# Designing a minibinder for a Paenibacillus VOC family protein

The site on this VOC family protein from Paenibacillus poses a twofold chemical problem. A strand offers backbone groups that need hydrogen-bond partners, while the aromatic and aliphatic side chains around it need shelter from water. The starting design, an 87-residue minibinder, meets the site with a strand and two helices.

Target sequence: MGEGTFRVVRQHFAFQVTLEDLKQSVTYLKAKGIETSNFLDDEKEQLYVFGWMPAVSVYFRDPDGHSLEFLAVLPDLPRPELGMVPWKEWELIHGRT

Starting binder: ESELEAIFPAVFKFLGVDDDQLDLLLEVPRESREIANEALNDSKGRIYDDKAAKVGRVETEDFDIFIFIKREDGKIIVTIVIRPKRQ

Here is the predicted structure of the unmutated complex.
């Protein structure tokens, strides 16, 4: 494969983790000097739930712009009608404040 | 490439991977890229919009690794899903 060949230009690595690991992941990554973001990259300290899975994710990047993600499947039934919501709102909906 | 390798040791150690398995797992970014490139060339670039196509699988002792290609906004995005076999 030469440099002039059409090649994959971006990779995204999604690691499925437990919910407990996901809760600890932001602190771990920050201790390693790795910044994290949420799905919207909105600089808020909140994570989002994809209601159709359902799952919650934490995002981080390597210096070359490739993206990485920790994803934890939530123990609830899928709620695709909710789309994407902040995790705190998901917990409130499910009676887990 | 070497930056990607630096992040992966931290990630795999967070996931509890023993040091003696780490060297094997650090090849995942290169192997997944090669698998994705081969699949792209074999399909002659025919990747469906809006739907990821599974193009490969890598299995290690501790992980199932699935490789998908998706066309998004004219670009080829490779998604590598790394799922522990036991948690």
């Amino acid at each position: 494969m030469g440099e002039g060949t059409f090649r994959v230009v971006r990779q995204h690595f999604a690691f499925q983790v437990t919910l407990e690991d996901l809760k600890q992941s932001v602190t771990y990554l920050k201790a390693k000097g790795i910044e994290t973001s949420n799905f919207l990259d909105d600089e808020k300290e909140q994570l989002y739930v994809f209601g159709w899975m359902p799952a919650v994710s934490v995002y981080f990047r390597d210096p070359d712009g490739h993206s990485l993600e920790f994803l934890a499947v939530l123990p609830d039934l899928p709620r695709p009608e909710l789309g994407m919501v902040p995790w705190k709102e998901w917990e409130l909906i499910h009676g887990r404040t | 490439e070497s930056e990607l390798e630096a992040i992966f040791p931290a990630v795999f150690k967070f996931l509890g991977v023993d040091d003696d398995q780490l060297d094997l797992l650090l090849e995942v970014p290169r192997e997944s890229r090669e698998i994705a490139n081969e699949a792209l060339n074999d399909s002659k670039g025919r990747i469906y919009d809006d739907k990821a196509a599974k193009v490969g699988r890598v299995e290690t002792e501790d992980f199932d690794i699935f490789i998908f290609i998706k066309r998004e906004d004219g670009k080829i995005i490779v998604t590598i899903v790394i799922r522990p076999k036991r948690q």

Nothing here is measured: the structures are predicted, and each outcome rests on how the prediction scores the interface. Every design is made from, and compared with, the template, meaning the best design so far. Edits always refer to binder residues.

## V11L and L15M

What happens when two hydrophobic residues in helix 1 grow longer? V11L with L15M reduces predicted binding. Valine 11 sits against target F15, F60 and F70, whereas leucine keeps only the first two. Methionine 15 retains target F15 and adds V17, but binder F14 loses target Q24 and binder V78 loses target Q11. The longer side chains may shift the fit, though neither can be blamed alone.

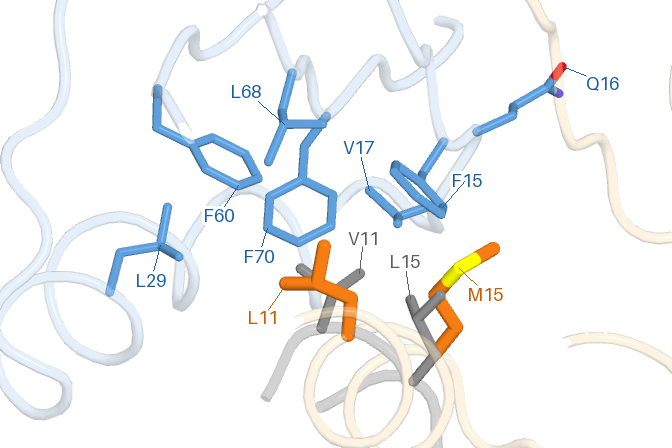
V11L and L15M near target F15, V17, F60 and F70, with old side chains in gray, new ones in orange and target residues in blue. Each close-up shows one of several predicted models, with close polar atoms joined by dashes; the text goes by what most predictions agree on, which may be fewer bonds.

## I80Y

How does tyrosine fare in strand 3? I80Y is a large predicted loss. The original isoleucine lies against target Q11 and F13, and its backbone hydrogen-bonds to target H12 and A14. Tyrosine keeps all of this and adds a hydrogen bond to Q11, while binder V78 loses touch with that glutamine. These contacts do not explain so large a drop, though the ring may be too bulky.

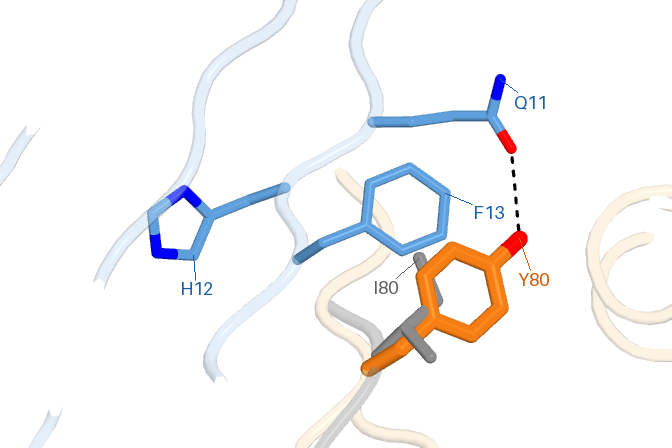
I80Y beside target Q11, H12 and F13.

## I82L

Can leucine stand in for its isomer further along strand 3? I82L ranks far lower. The template's isoleucine rests on target F13 and F15 and pairs its backbone with target A14 and Q16. With leucine, the binder cannot be placed reliably. Isoleucine branches at the beta carbon, which favors strands, so moving the branch outward may harm both backbone shape and side-chain fit.

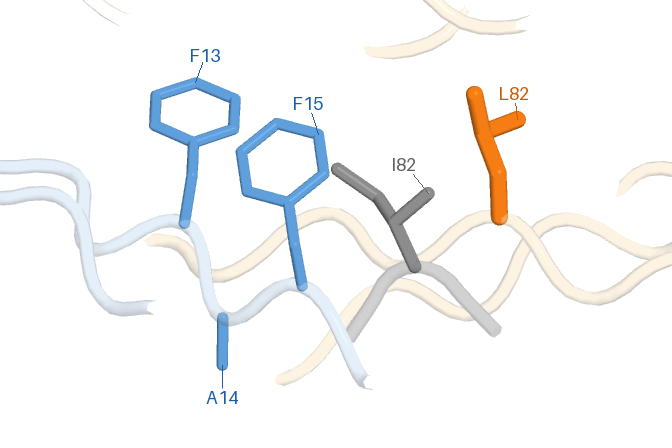
I82L laid onto the template's pose, with target F13, A14 and F15.

## V78L and I82K

What about leucine in the loop before strand 3, with lysine in the strand? V78L with I82K is far inferior by the score. Binder V78 normally touches target V8 and Q11 and makes backbone hydrogen bonds to target R10 and H12, but this design has no dependable pose. A charge against target F13 and F15 is a plausible cause, although the two edits are not separated.

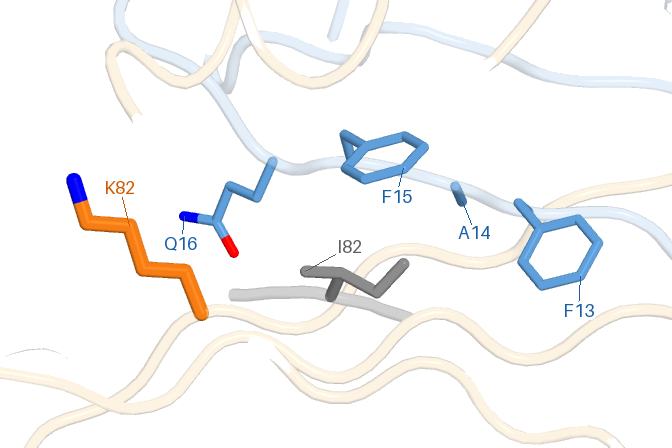
I82K laid onto the template's pose, with target F13, A14, F15 and Q16.

## N37H and I80K

How do histidine in helix 2 and lysine in strand 3 perform together? N37H with I80K makes a much poorer predicted binder. Binder N37 only grazes target R7 and V8, whereas binder I80 covers target F13 in the middle of the paired strand. The new pose is too uncertain to read. Lysine seems the likelier culprit, since burying its charge would be costly.

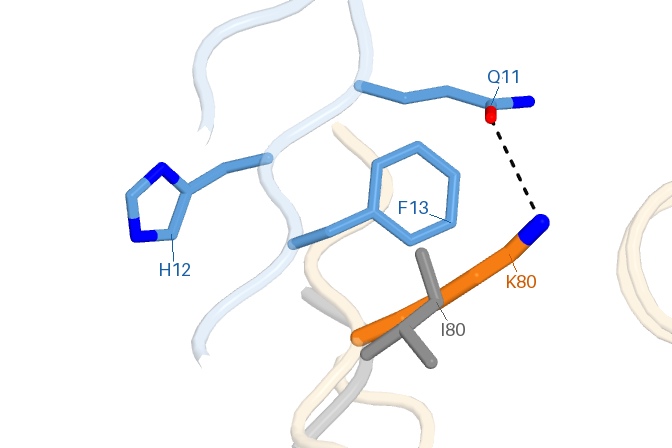
I80K with target Q11, H12 and F13.

## P29T

What does threonine do in place of the proline in helix 2? P29T ranks lower. Both residues touch target F13 and form a backbone hydrogen bond to target Q11. Elsewhere, binder E3 gains target D64, but binder F12 loses target F15 and binder I80 loses target Q11. Proline's rigid ring may help hold the surrounding interface in position.

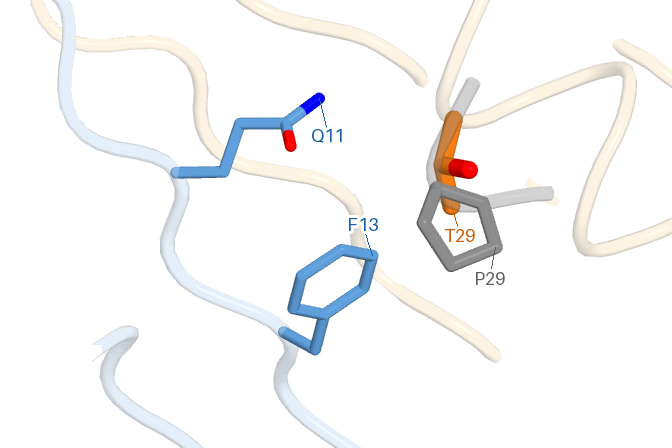
P29T next to target Q11 and F13.

## V78Y and I82V

What follows from a larger loop residue and a smaller strand residue? With V78Y and I82V, predicted binding is reduced. Tyrosine keeps the old contacts at 78 and adds a hydrogen bond to target Q11, but binder S32 and R33 lose theirs to the same residue. Valine 82 preserves the backbone pairing and target F15, yet no longer reaches target F13. Either the rearranged hydrogen bonds or the thinner hydrophobic cover could be responsible.

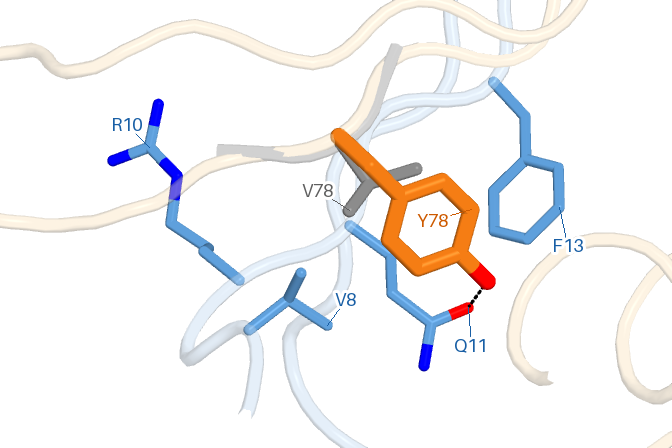
V78Y among target V8, R10, Q11 and F13.

## I80F

Does a ring without a hydroxyl suit position 80? I80F is far inferior by the score. Isoleucine's contacts with target Q11 and F13 give way to an unresolved binding arrangement. Since phenylalanine and tyrosine both lose ground, hydrophobicity alone seems insufficient, and a compact, strand-favoring shape probably matters.

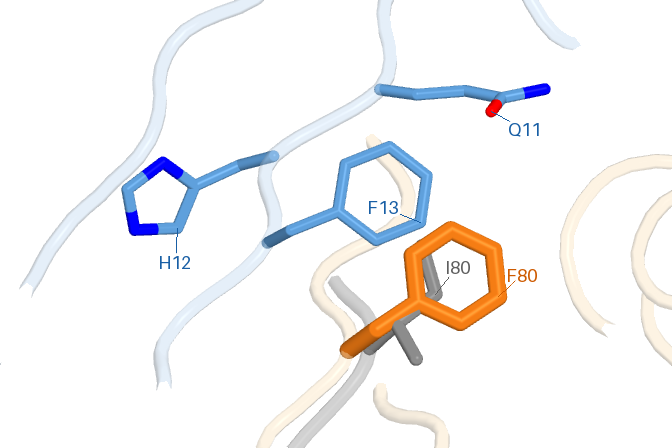
I80F alongside target Q11, H12 and F13.

## F14R and R33M

What if helix 1 gains an arginine and helix 2 gives one up? F14R with R33M brings a large predicted loss. In the template, binder F14 lies across target D21, Q24, S25, Y28 and F70, and binder R33 hydrogen-bonds to target Q11. The edits remove both an aromatic face and a hydrogen-bond donor. With no trustworthy pose, their effects cannot be told apart.

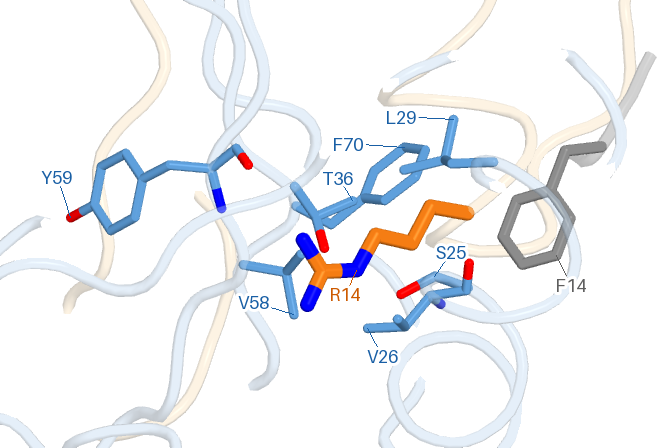
F14R laid onto the template's pose, with target residues including S25, L29 and F70.

## F14Y and I80Q

Is there room for more polarity in helix 1 and strand 3? F14Y with I80Q ranks far lower, and the prediction settles on no clear placement. Tyrosine adds a hydroxyl to the ring that meets target Y28 and F70, while glutamine replaces hydrocarbon against target F13 with an amide. The other losses at 80 make glutamine suspect, leaving tyrosine's own effect unknown.

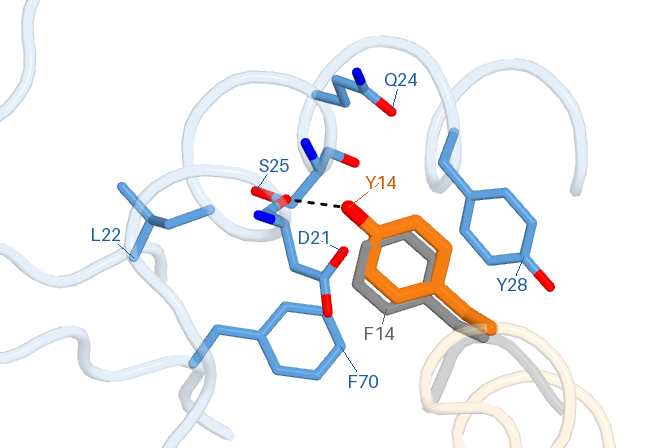
F14Y with target D21, Q24, S25, Y28 and F70.

## F8N

Can a small polar residue replace another ring in helix 1? F8N greatly reduces predicted binding. Binder F8 nestles among target F13, F15 and L68, and with asparagine the complex has no reliable geometry. A short amide probably leaves this hydrophobic patch underfilled while finding no side chain there to hydrogen-bond with.

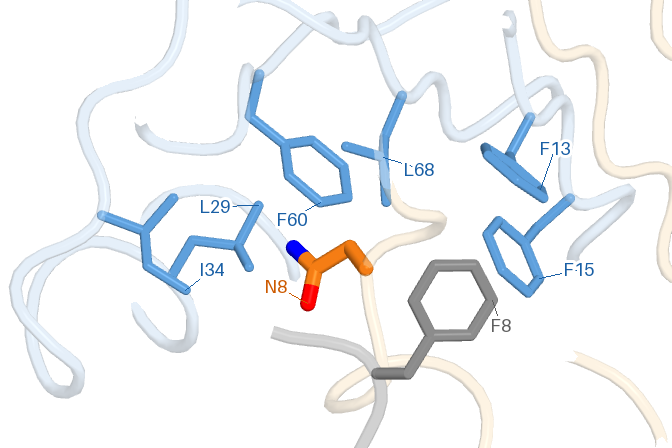
F8N laid onto the template's pose, with target F13, F15, F60 and L68.

## F14W

How does a larger ring behave at position 14? F14W gives a poorer predicted binder. Tryptophan keeps target Q24, S25 and Y28 but gives up D21 and F70, and binder V11 loses target F60. The indole may be too broad to sit as phenylalanine does, nudging helix 1 away from the target's aromatic cluster.

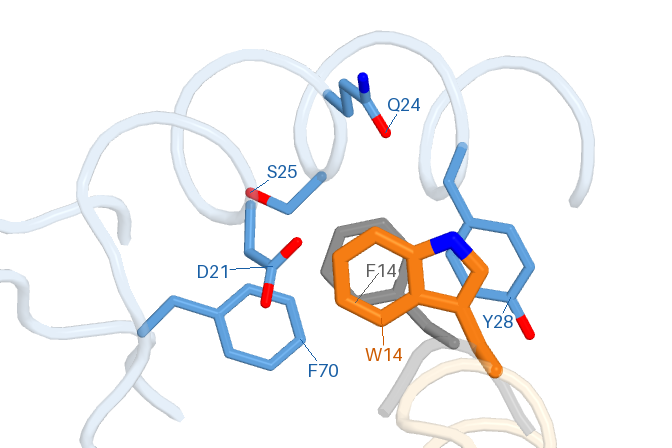
F14W near target D21, Q24, S25, Y28 and F70.

## V78P

What does proline do in the loop leading into strand 3? V78P improves predicted binding and becomes the template. Proline keeps valine's contacts with target V8 and Q11 and the backbone hydrogen bond to H12. Lacking an amide hydrogen, it gives up the bond to target R10.

In helix 2, binder R33 now touches target V8 and trades its earlier hydrogen bond to target Q11 for one involving backbone. Binder N41 gains a hydrogen bond to the backbone of target F6. A stiffer loop may help these segments settle together, outweighing the lost bond.

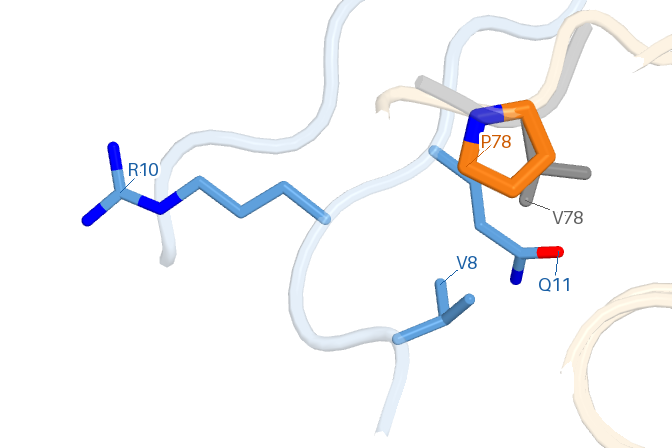
V78P beside target V8, R10 and Q11.

## A10I and L22I

What comes of placing isoleucine in each of the two helices? A10I with L22I is superior by the score, and both edits join V78P in the template. Alanine 10 offers only a backbone hydrogen bond to target Y28. Isoleucine keeps it and adds side-chain contact with target Y28, K32 and I34, while binder L4 gains target F13. Position 22 has no persistent target contact with either residue. The added hydrophobic cover at 10 is the likelier explanation, but an indirect contribution from L22I remains possible.

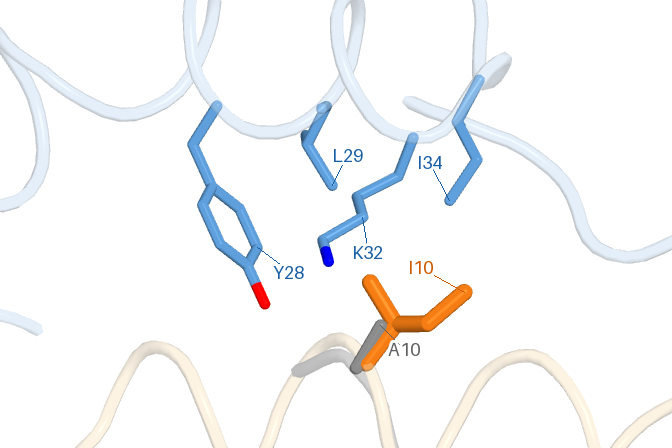
A10I with target Y28, L29, K32 and I34.

## E3A and I80Y

How does this template respond to alanine early in helix 1 and tyrosine in strand 3? E3A with I80Y is a predicted loss. Alanine keeps glutamate's contacts with target P63 and D64. Tyrosine retains isoleucine's contacts and again hydrogen-bonds to target Q11, but binder P29 loses both its backbone hydrogen bond to Q11 and its contact with target F13. The ring may be displacing helix 2, while alanine's share is unclear.

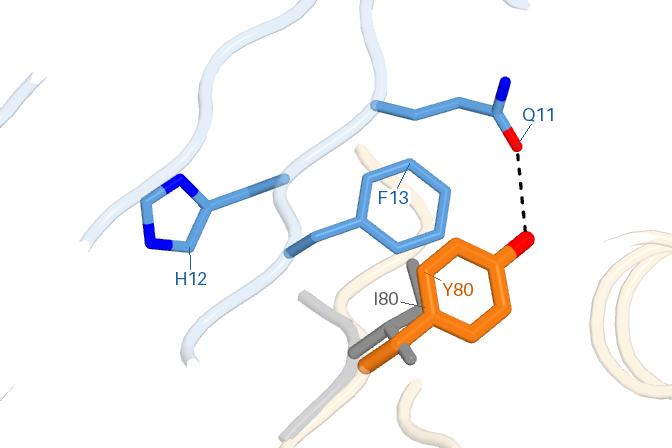
E3A and I80Y, shown at position 80 with target Q11, H12 and F13.

## I80Y

And what does tyrosine do alone on this template? I80Y ranks lower, so the loss does not require E3A. It again adds a hydrogen bond to target Q11 while binder P29 loses its own. Binder F8 also loses target L68, and binder F12 loses target F15. The extra bond apparently cannot compensate for disturbing the helices.

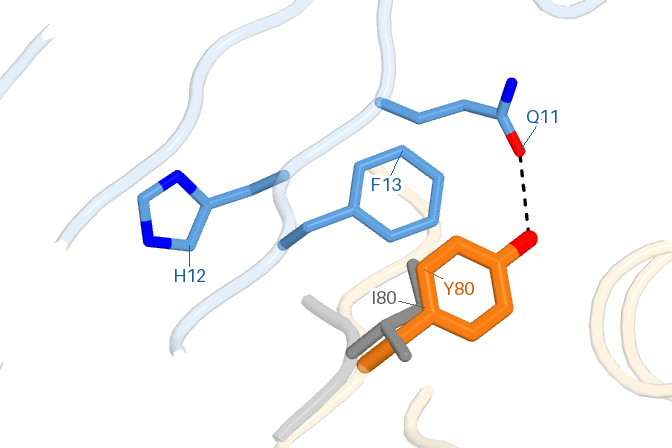
I80Y against target Q11, H12 and F13.

## What this target wants from a binder

The best design carries A10I, L22I and V78P. It ranks far higher than the starting design, and its interface is predicted with confidence.

Final binder: ESELEAIFPIVFKFLGVDDDQIDLLLEVPRESREIANEALNDSKGRIYDDKAAKVGRVETEDFDIFIFIKREDGKIIPTIVIRPKRQ

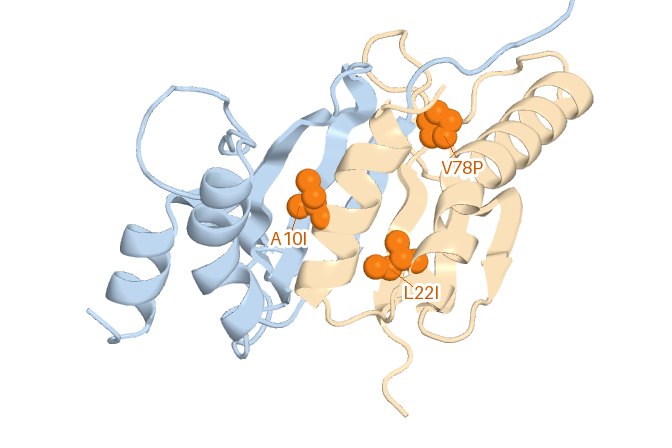
The whole final complex, with the target in pale blue, the binder in pale orange and side chains that differ from the start as orange spheres.

The predictions favor a binder strand that pairs with target H12, A14 and Q16, using beta-branched isoleucines at 80 and 82 to cover target F13 and F15. Proline is favored at 78, just ahead of that strand, and over threonine at 29, where helix 2 meets target Q11 and F13.

In helix 1, they favor closely fitted hydrophobic side chains: phenylalanine at 8 against target F13, F15 and L68, and phenylalanine at 14 against target Y28 and F70. Valine at 11 and isoleucine at 10 also appear suitable, though the evidence for each comes from paired edits.

The predictions argue against aromatic rings at 80, leucine at 82, tryptophan at 14 and asparagine at 8. Less directly, they discourage charged or polar residues at 80 and 82. An added hydrogen bond to target Q11 is no assurance of a predicted gain, especially when neighboring residues lose theirs.